Interviewer: The target is a bacterial MEKHLA domain-containing protein, with this sequence: MRSIEETRILLDLIDLSFLRRTGVALPVPPGVPDRYDWLHREAPYSLLSHDTAADPVFTYVNEMALHSFGYGYSEMLSLPSRLSAGPADQAERNRLLAQVRQNGIAFNYEGLRRTKNGNTFQIYDGIIWVVEDQERKVIGQAALFWPTDALRPDWWNIPGPK

The starting minibinder is: MTLAEKEEEFFEQKWEIDERILKRYEEGEDDDEEQLKKDIASLKSIDKKMAEAREKDEREKAQ

Backbone model:
């Protein structure tokens, strides 16, 4: 299991990788004094990543993701990421992963995902991007997505595809 | 300097601290809790500066 120190560092790389692909760091409300704590505990969007293994395993999940998928923290970090997708959504996921491989980022990541208990839920306005270390070596892939299609907060100012 | 360039510089500053923290942890030299507290406080200070830079940029664009 990854230590608190390793998790903070990984989240900083996820955040930096997002900045490099979009031109802005992951959106947080004005005046947040600790980005790590807010992204992990307070974010209203799910944030997660997996490694580069042939069958990737989750390497980071925030609390919103744990709530949405119904796993415990340690449990989800041992889970192959493919097990969270529904059957039809696996084909769409694979197409989006190809776009990420080509472009480093993909928008409109949406569809049904699967909880621990086998139930499904819809994700909205999802974004997938490549995570690199400081030397620009690919170390994984991150995603974020919203649990509803409700109007986003004013601080959510992410450019989207047109 | 653009906001994106400023934010990247802040992440480079955070990385220097992150690397020190990780190196001490991996080498088993993480026996000084006070140094870890100082390093984490420095990371939080950088996050605060990032927030201030973003707020300033938003004010300038709104004018």
């Amino acid at each position: 299991m990854r230590s608190i120190e390793e998790t903070r560092i990984l989240l900083d790389l996820i955040d930096l990788s997002f900045l490099r692909r979009t031109g802005v760091a992951l959106p947080v409300p004005p005046g947040v004094p600790d980005r790590y704590d807010w992204l992990h505990r307070e974010a209203p969007y799910s944030l997660l990543s997996h490694d580069t293994a042939a069958d990737p395993v989750f390497t980071y999940v925030n609390e919103m993701a744990l709530h949405s998928f119904g796993y415990g923290y340690s449990e989800m970090l041992s889970l192959p990421s493919r097990l969270s997708a529904g059957p039809a959504d696996q084909a769409e996921r694979n197409r989006l992963l190809a776009q990420v491989r080509q472009n480093g980022i993909a928008f409109n990541y949406e569809g049904l995902r699967r909880t621990k208990n086998g139930n499904t839920f819809q994700i909205y306005d999802g974004i997938i991007w490549v995570v690199e270390d400081q030397e620009r070596k690919v170390i994984g892939q991150a995603a974020l997505f919203w649990p509803t299609d409700a109007l986003r907060p004013d601080w959510w100012n992410i450019p989207g595809p047109k | 300097m653009t906001l994106a360039e400023k934010e990247e510089e802040f992440f480079e500053q955070k990385w220097e601290i992150d690397e020190r923290i990780l190196k001490r942890y991996e080498e088993g030299e993480d026996d000084d809790e006070e140094q870890l507290k100082k390093d984490i406080a420095s990371l939080k200070s950088i996050d605060k500066k990032m927030a201030e830079a973003r707020e300033k940029d938003e004010r300038e664009k709104a004018q």

Designer: Every structure and binding effect here is computed, not measured.

Interviewer: What is the net effect of phenylalanine in place of the binder's Tyr25?

Designer: A large predicted loss, so the starting design remains the incumbent, our best so far. Tyr25, in the first helix, rests against the target's Ser3 and Glu5. Phenylalanine lacks only the hydroxyl, yet the binder can no longer be placed reliably. That suggests these polar neighbours suit a ring with a polar tip.

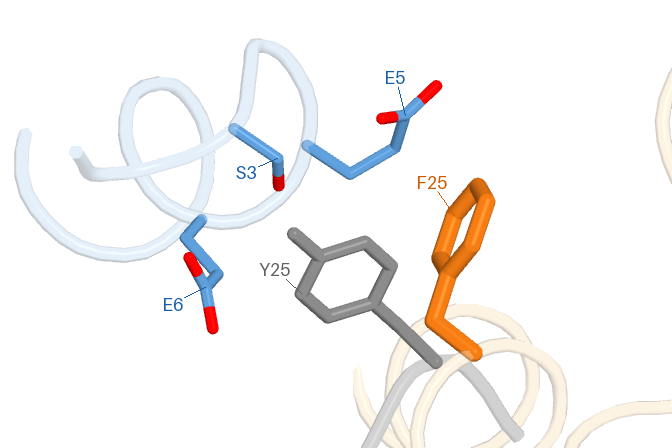
Phenylalanine in place of Tyr25 near the target's Ser3, Glu5 and Glu6, with the old side chain gray, the new one orange and target residues blue. Each close-up shows one of several predicted models, with close polar atoms joined by dashes; the text goes by what most predictions agree on, which may be fewer bonds.

Interviewer: Any benefit from phenylalanine in place of Ile40, together with arginine in place of Lys44?

Designer: None, the pair is a predicted liability. In the incumbent's second helix, Ile40 grazes the target's Arg8 and Lys44 lies against its Asp34. The variant has no dependable binding pose. The added bulk may fit poorly, but neither mutation can be blamed individually.

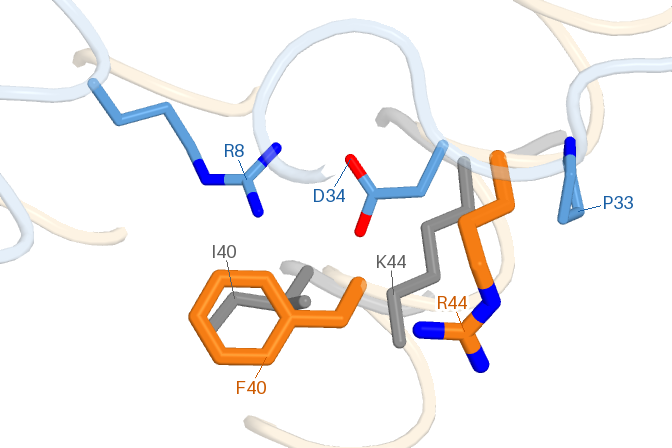
Phenylalanine in place of Ile40 and arginine in place of Lys44, with the target's Arg8, Pro33 and Asp34.

Interviewer: With alanine in place of Trp15, would the binder hold on more firmly?

Designer: No, less firmly, by prediction. Trp15 extends from the first helix to cover the target's Ile9, Leu13 and Gln134. Alanine leaves the pose uncertain, probably because a methyl group cannot cover that largely hydrophobic patch.

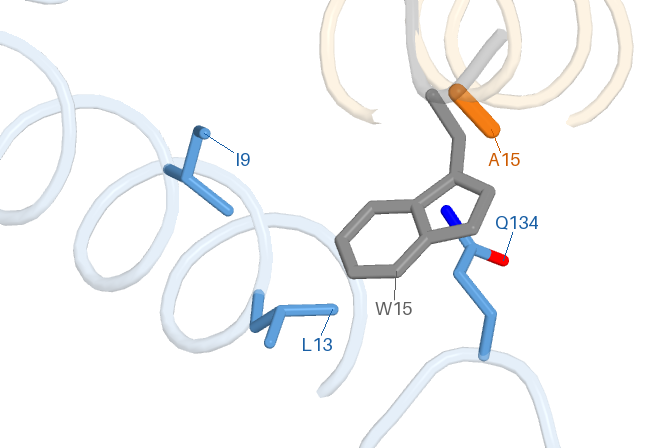
Alanine in place of Trp15, with the target's Ile9, Leu13 and Gln134.

Interviewer: Would glutamate in place of Asp47 disrupt binding?

Designer: Yes, predicted binding is badly disrupted. Asp47, in the second helix, leans on the target's Arg35 and hydrogen-bonds to its backbone, despite the like charge of the target's Asp34 nearby. Glutamate keeps the charge but yields no trustworthy pose. I infer that the backbone bond depends on aspartate's short reach.

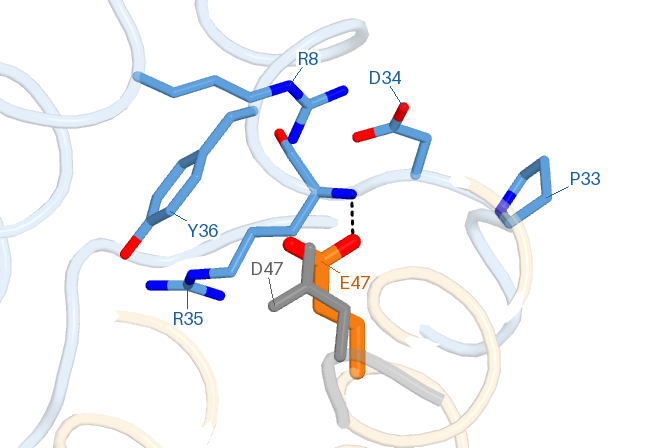
Glutamate in place of Asp47, with target residues including Asp34, Arg35 and Tyr36.

Interviewer: What does arginine in place of Glu7 do to binding overall?

Designer: It brings a large predicted loss. Glu7, early in the first helix, touches the target's Leu19 and hydrogen-bonds to the backbone of its Ala25, in a loop. With arginine the placement is unresolved. A carboxylate can accept a bond from a backbone amide, whereas arginine's side chain is a donor, which may explain it.

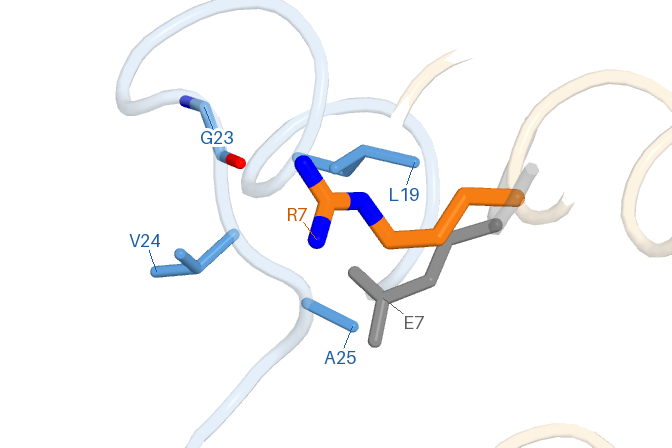
Arginine in place of Glu7, overlaid on the earlier pose, with the target's Leu19, Gly23, Val24 and Ala25.

Interviewer: Is anything gained from glutamate in place of Lys44?

Designer: No, it's a severe predicted liability. Lys44 sets a positive charge beside the target's Asp34, and reversing it leaves no convincing pose. Repulsion is the likely cause, especially with the binder's Asp47 already close to that same acid.

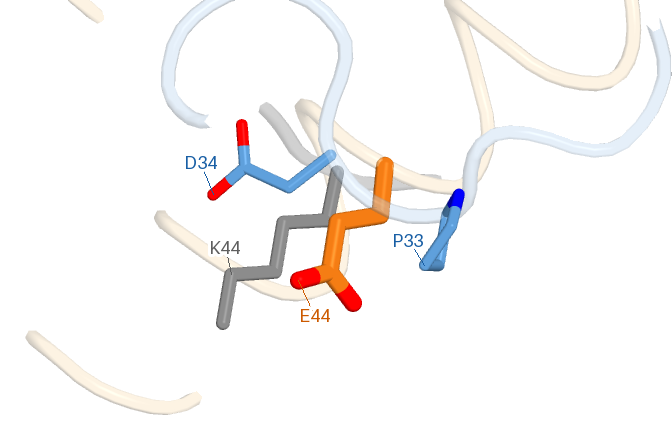
Glutamate in place of Lys44, with the target's Pro33 and Asp34.

Interviewer: Would tyrosine in place of Phe11 give a firmer hold?

Designer: No, the modelled hold is weaker. Phe11, in the first helix, nestles among the target's Asp15, Leu16, Leu19 and Ala25. Tyrosine makes the pose doubtful. This mostly nonpolar pocket may lack either room or a bonding partner for the hydroxyl.

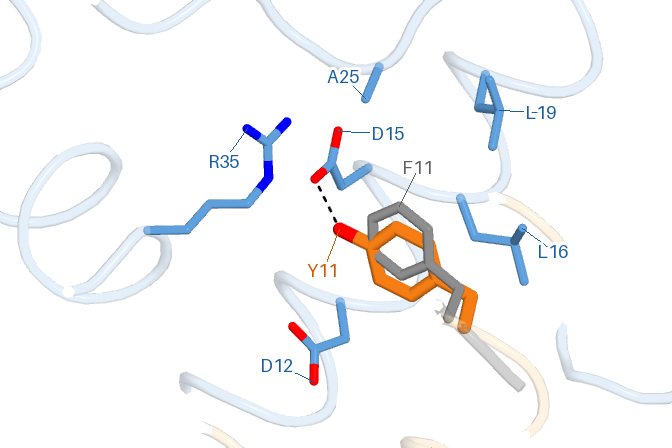
Tyrosine in place of Phe11, with target residues including Asp15, Leu16, Leu19 and Ala25.

Interviewer: Does glutamate in place of Met50 interfere with binding?

Designer: Yes, heavily, the prediction says. Met50, in the second helix, lies along the target's Arg35. An acid might seem a natural partner for arginine, but no reliable complex emerges. Methionine may be supplying nonpolar contact that a carboxylate cannot replace.

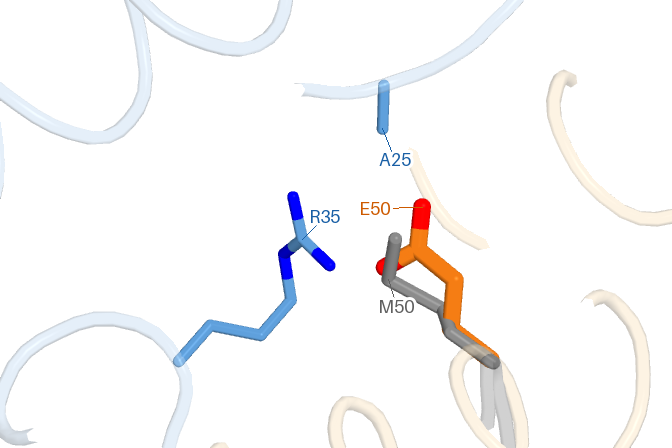
Glutamate in place of Met50, overlaid on the earlier pose, with the target's Ala25 and Arg35.

Interviewer: What is the net effect of histidine in place of Asp47?

Designer: A large net loss in predicted binding. Histidine removes the negative charge beside the target's Asp34, but the binder's placement becomes uncertain. Together with the glutamate result, this suggests that aspartate's fit against the Arg35 backbone outweighs the charge clash.

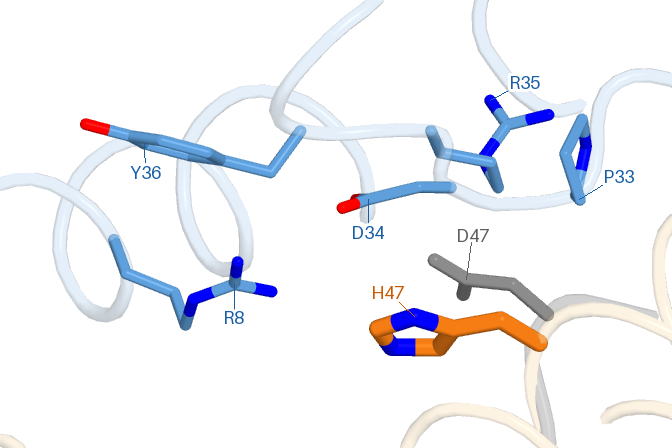
Histidine in place of Asp47, overlaid on the earlier pose, with target residues including Asp34, Arg35 and Tyr36.

Interviewer: Any benefit from methionine in place of Arg54?

Designer: None, it's predicted to do great harm. Arg54, late in the second helix, only skims the target's Val24 and Ala25, yet the methionine variant has no credible pose. Such faint contacts don't explain so large an effect.

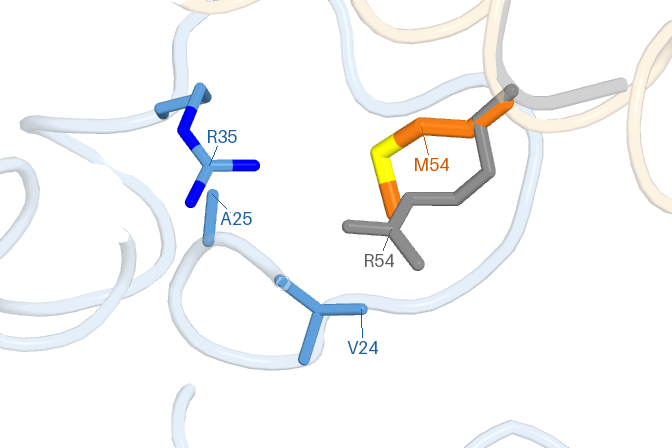
Methionine in place of Arg54, overlaid on the earlier pose, with the target's Val24, Ala25 and Arg35.

Interviewer: Would the binder grip more firmly with glutamine in place of Met50?

Designer: No, far less firmly in the prediction, and again without a dependable pose. Glutamine is neutral and about as long as methionine, so charge alone is unlikely to explain the glutamate result. Both suggest that the contact with the target's Arg35 favors a nonpolar side chain.

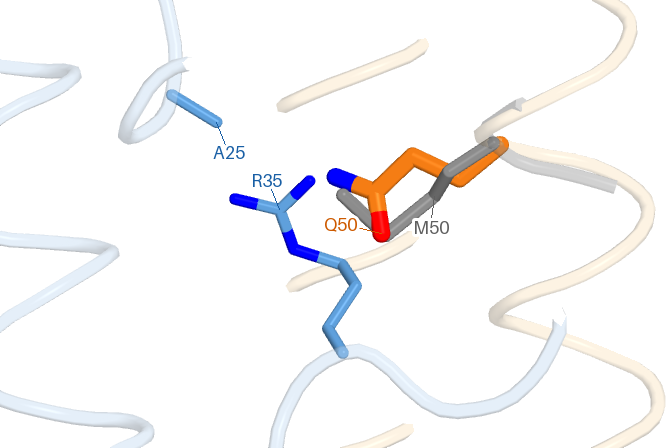
Glutamine in place of Met50, overlaid on the earlier pose, with the target's Ala25 and Arg35.

Interviewer: Would tyrosine in place of Asp57 disrupt binding?

Designer: No, it enhances predicted binding, and this variant becomes the incumbent. Neither residue, near the end of the second helix, keeps a lasting contact with the target. The binder's Arg54, about a turn away, now settles against the target's Val24. The benefit may be indirect, and the contacts don't establish its cause.

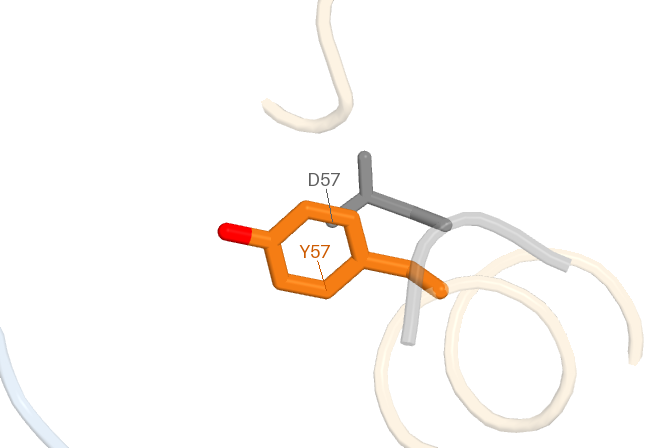
Tyrosine in place of Asp57, with no target residue close enough to be drawn.

Interviewer: What is the net effect of tyrosine in place of Asp18?

Designer: Essentially none is predicted, so the incumbent stays. Asp18, in the first helix, touches the target's Ile9 and sits near the like-charged Asp12. Tyrosine keeps the Ile9 contact and hydrogen-bonds to Asp12, but the pose shifts. The binder's Ala4 moves from the target's Gly23 to Leu19, and its Phe11 trades Asp15 for Leu13 and Gln134. The binder's Glu7 also loses its bond to the Ala25 backbone. The gains and losses seem to cancel.

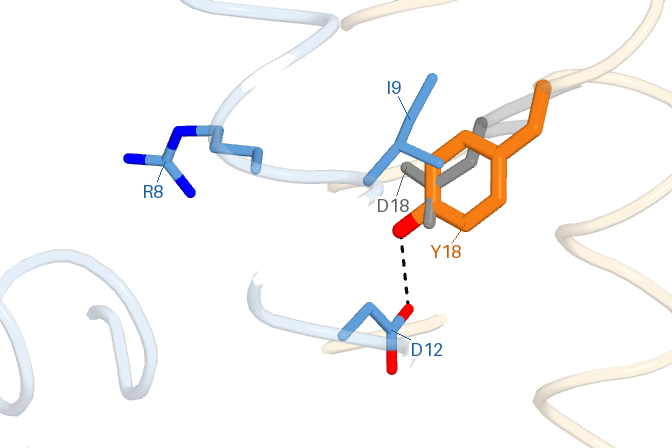
Tyrosine in place of Asp18, with the target's Arg8, Ile9 and Asp12.

Interviewer: Any benefit from arginine in place of Lys48?

Designer: Yes, a predicted benefit, and Arg48 joins Tyr57 in the incumbent. Both lysine and arginine, in the second helix, just brush the target's Pro33, so local contacts don't explain it. Elsewhere, the binder's Glu26 is no longer close to the target's Glu6, which may ease some repulsion.

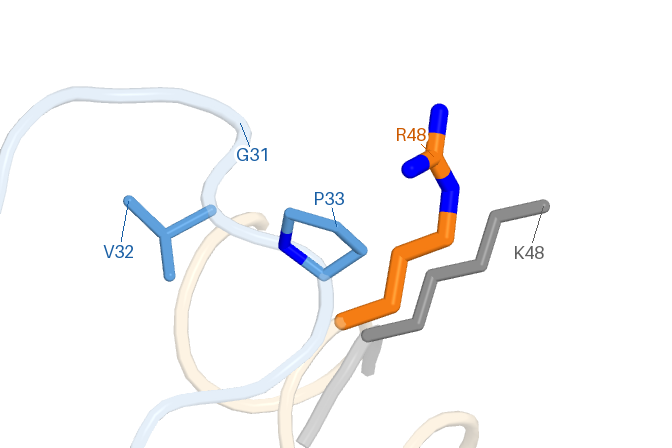
Arginine in place of Lys48, with the target's Gly31, Val32 and Pro33.

Interviewer: With Arg48 present, would tyrosine in place of Asp18 make the hold firmer?

Designer: No, the predicted hold is weaker, so Asp18 stays. Tyrosine again touches Ile9 and bonds to Asp12 on the target, and the pose shifts much as before. The binder's Tyr25 gains a hydrogen bond to the target's Glu5, but its Glu7 again loses the Ala25 backbone bond, and its Phe11 leaves Asp15. Fixing a local charge clash apparently isn't worth displacing other contacts.

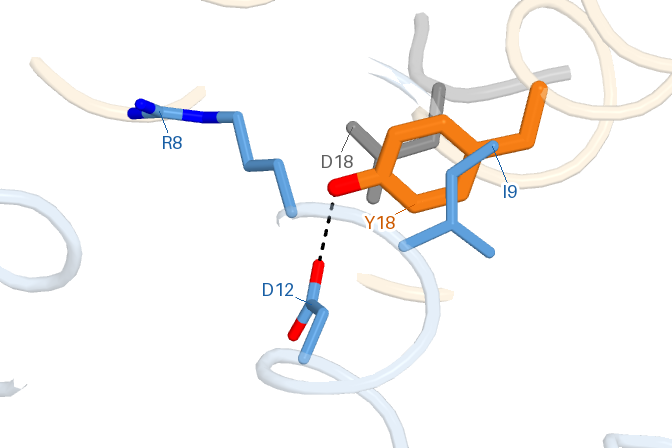
Tyrosine in place of Asp18 in the Arg48 design, with the target's Arg8, Ile9 and Asp12.

Interviewer: Would tryptophan in place of Arg54 disturb binding?

Designer: Yes, predicted binding suffers, and the incumbent stands. By now Arg54 rests on the target's Val24 and hydrogen-bonds to the backbone of its Asn157. Tryptophan finds no stable contact in this variant. The binder's Glu8 gains a salt bridge to the target's Arg136, which seemingly doesn't compensate.

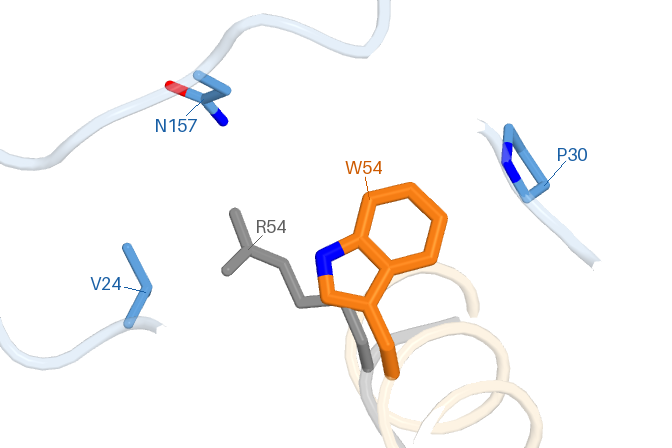
Tryptophan in place of Arg54, with the target's Val24, Pro30 and Asn157.

Interviewer: What is the net effect of aspartate in place of both Glu8 and Glu55?

Designer: A large predicted loss, so neither is kept. In the first helix, Asp8 preserves the salt bridge to the target's Arg20. In the second, Asp55 loses a faint touch on the target's Pro30. The binder's Glu12 gains a salt bridge to Arg20 and a hydrogen bond to Gln134, while its Glu26 again approaches the target's Glu6. These changes don't account for the size of the loss, and the step doesn't separate the two mutations.

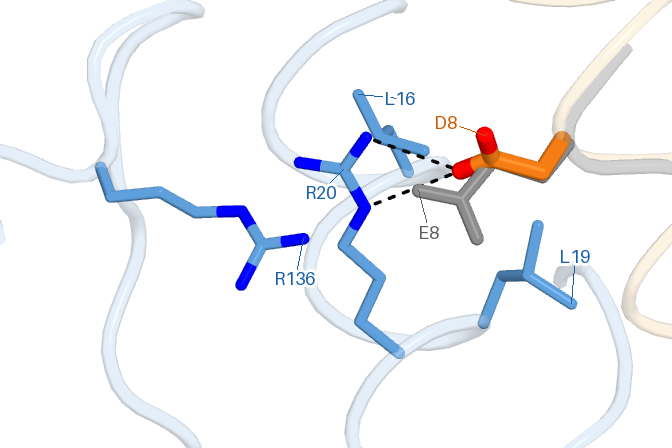
Aspartate in place of Glu8, with the target's Leu16, Leu19, Arg20 and Arg136.

Interviewer: Any benefit from tryptophan in place of Arg54, together with leucine in place of Glu58?

Designer: Yes, a predicted benefit, and both enter the incumbent. Arg54 and Glu58 each hydrogen-bonded to the target's Asn157. Now Trp54 spreads over the target's loop residues Val24, Pro27, Val28 and Asn157, and bonds to the Val28 backbone. Leu58, one turn along, meets the target's Trp155 and Asn157. Elsewhere, the binder's Glu8 swaps its Arg20 salt bridge for contact with Leu19, and its Trp15 leaves Leu13.

Tryptophan alone was a predicted loss, so leucine appears to help it settle into a shared hydrophobic patch. What leucine would do alone is unknown.

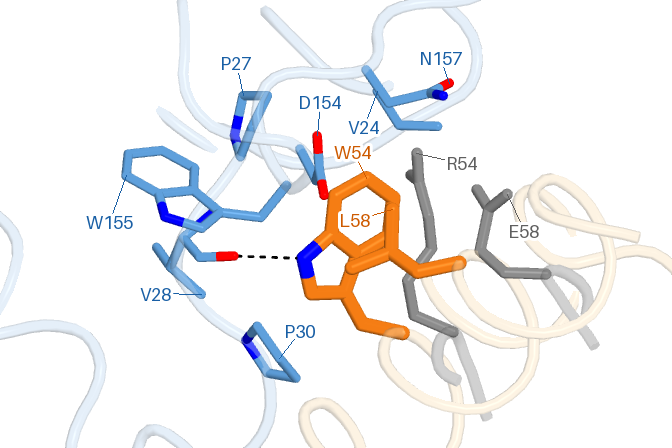
Tryptophan in place of Arg54 and leucine in place of Glu58, with target residues including Val24, Pro27, Val28, Trp155 and Asn157.

Interviewer: Which design is best overall?

Designer: That one, carrying Arg48, Trp54, Tyr57 and Leu58. It is predicted to bind far better than the start, with a confidently modelled interface. Its sequence is: MTLAEKEEEFFEQKWEIDERILKRYEEGEDDDEEQLKKDIASLKSIDRKMAEAWEKYLREKAQ

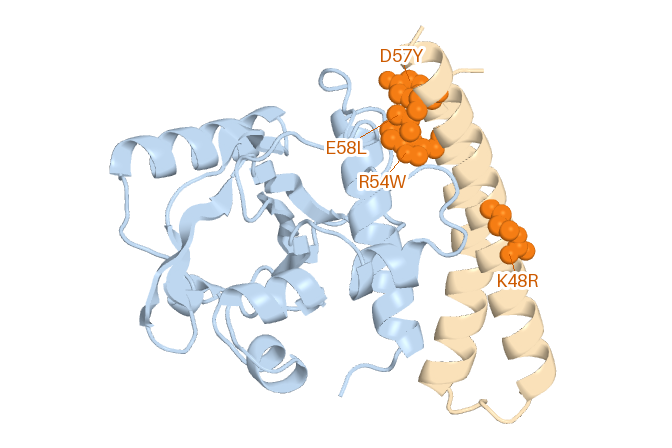
The final complex, with the target pale blue, the binder pale orange and side chains that differ from the start as orange spheres.

Interviewer: So what does this target want from a binder?

Designer: On the binder's first helix, the predictions favor Phe11 without a hydroxyl against the target's Leu16 and Leu19, a bulky Trp15 by Gln134, and Tyr25 with its hydroxyl by Ser3. Glu7 supplies an acceptor for the target's Ala25 backbone. On the second helix, they favor a positive Lys44 at the target's Asp34, then a short Asp47 and a nonpolar Met50 at Arg35.

The predicted gains come further along that helix: Trp54 paired with Leu58 against the target's loops, plus Arg48 and Tyr57, whose roles are less clear. The predictions argue against reversing the charge at binder positions 7 or 44, making 50 polar, shortening both 8 and 55, or replacing Arg54 by itself. They also favor leaving Asp18 and Asp47 in place, even though each sits near an acid on the target.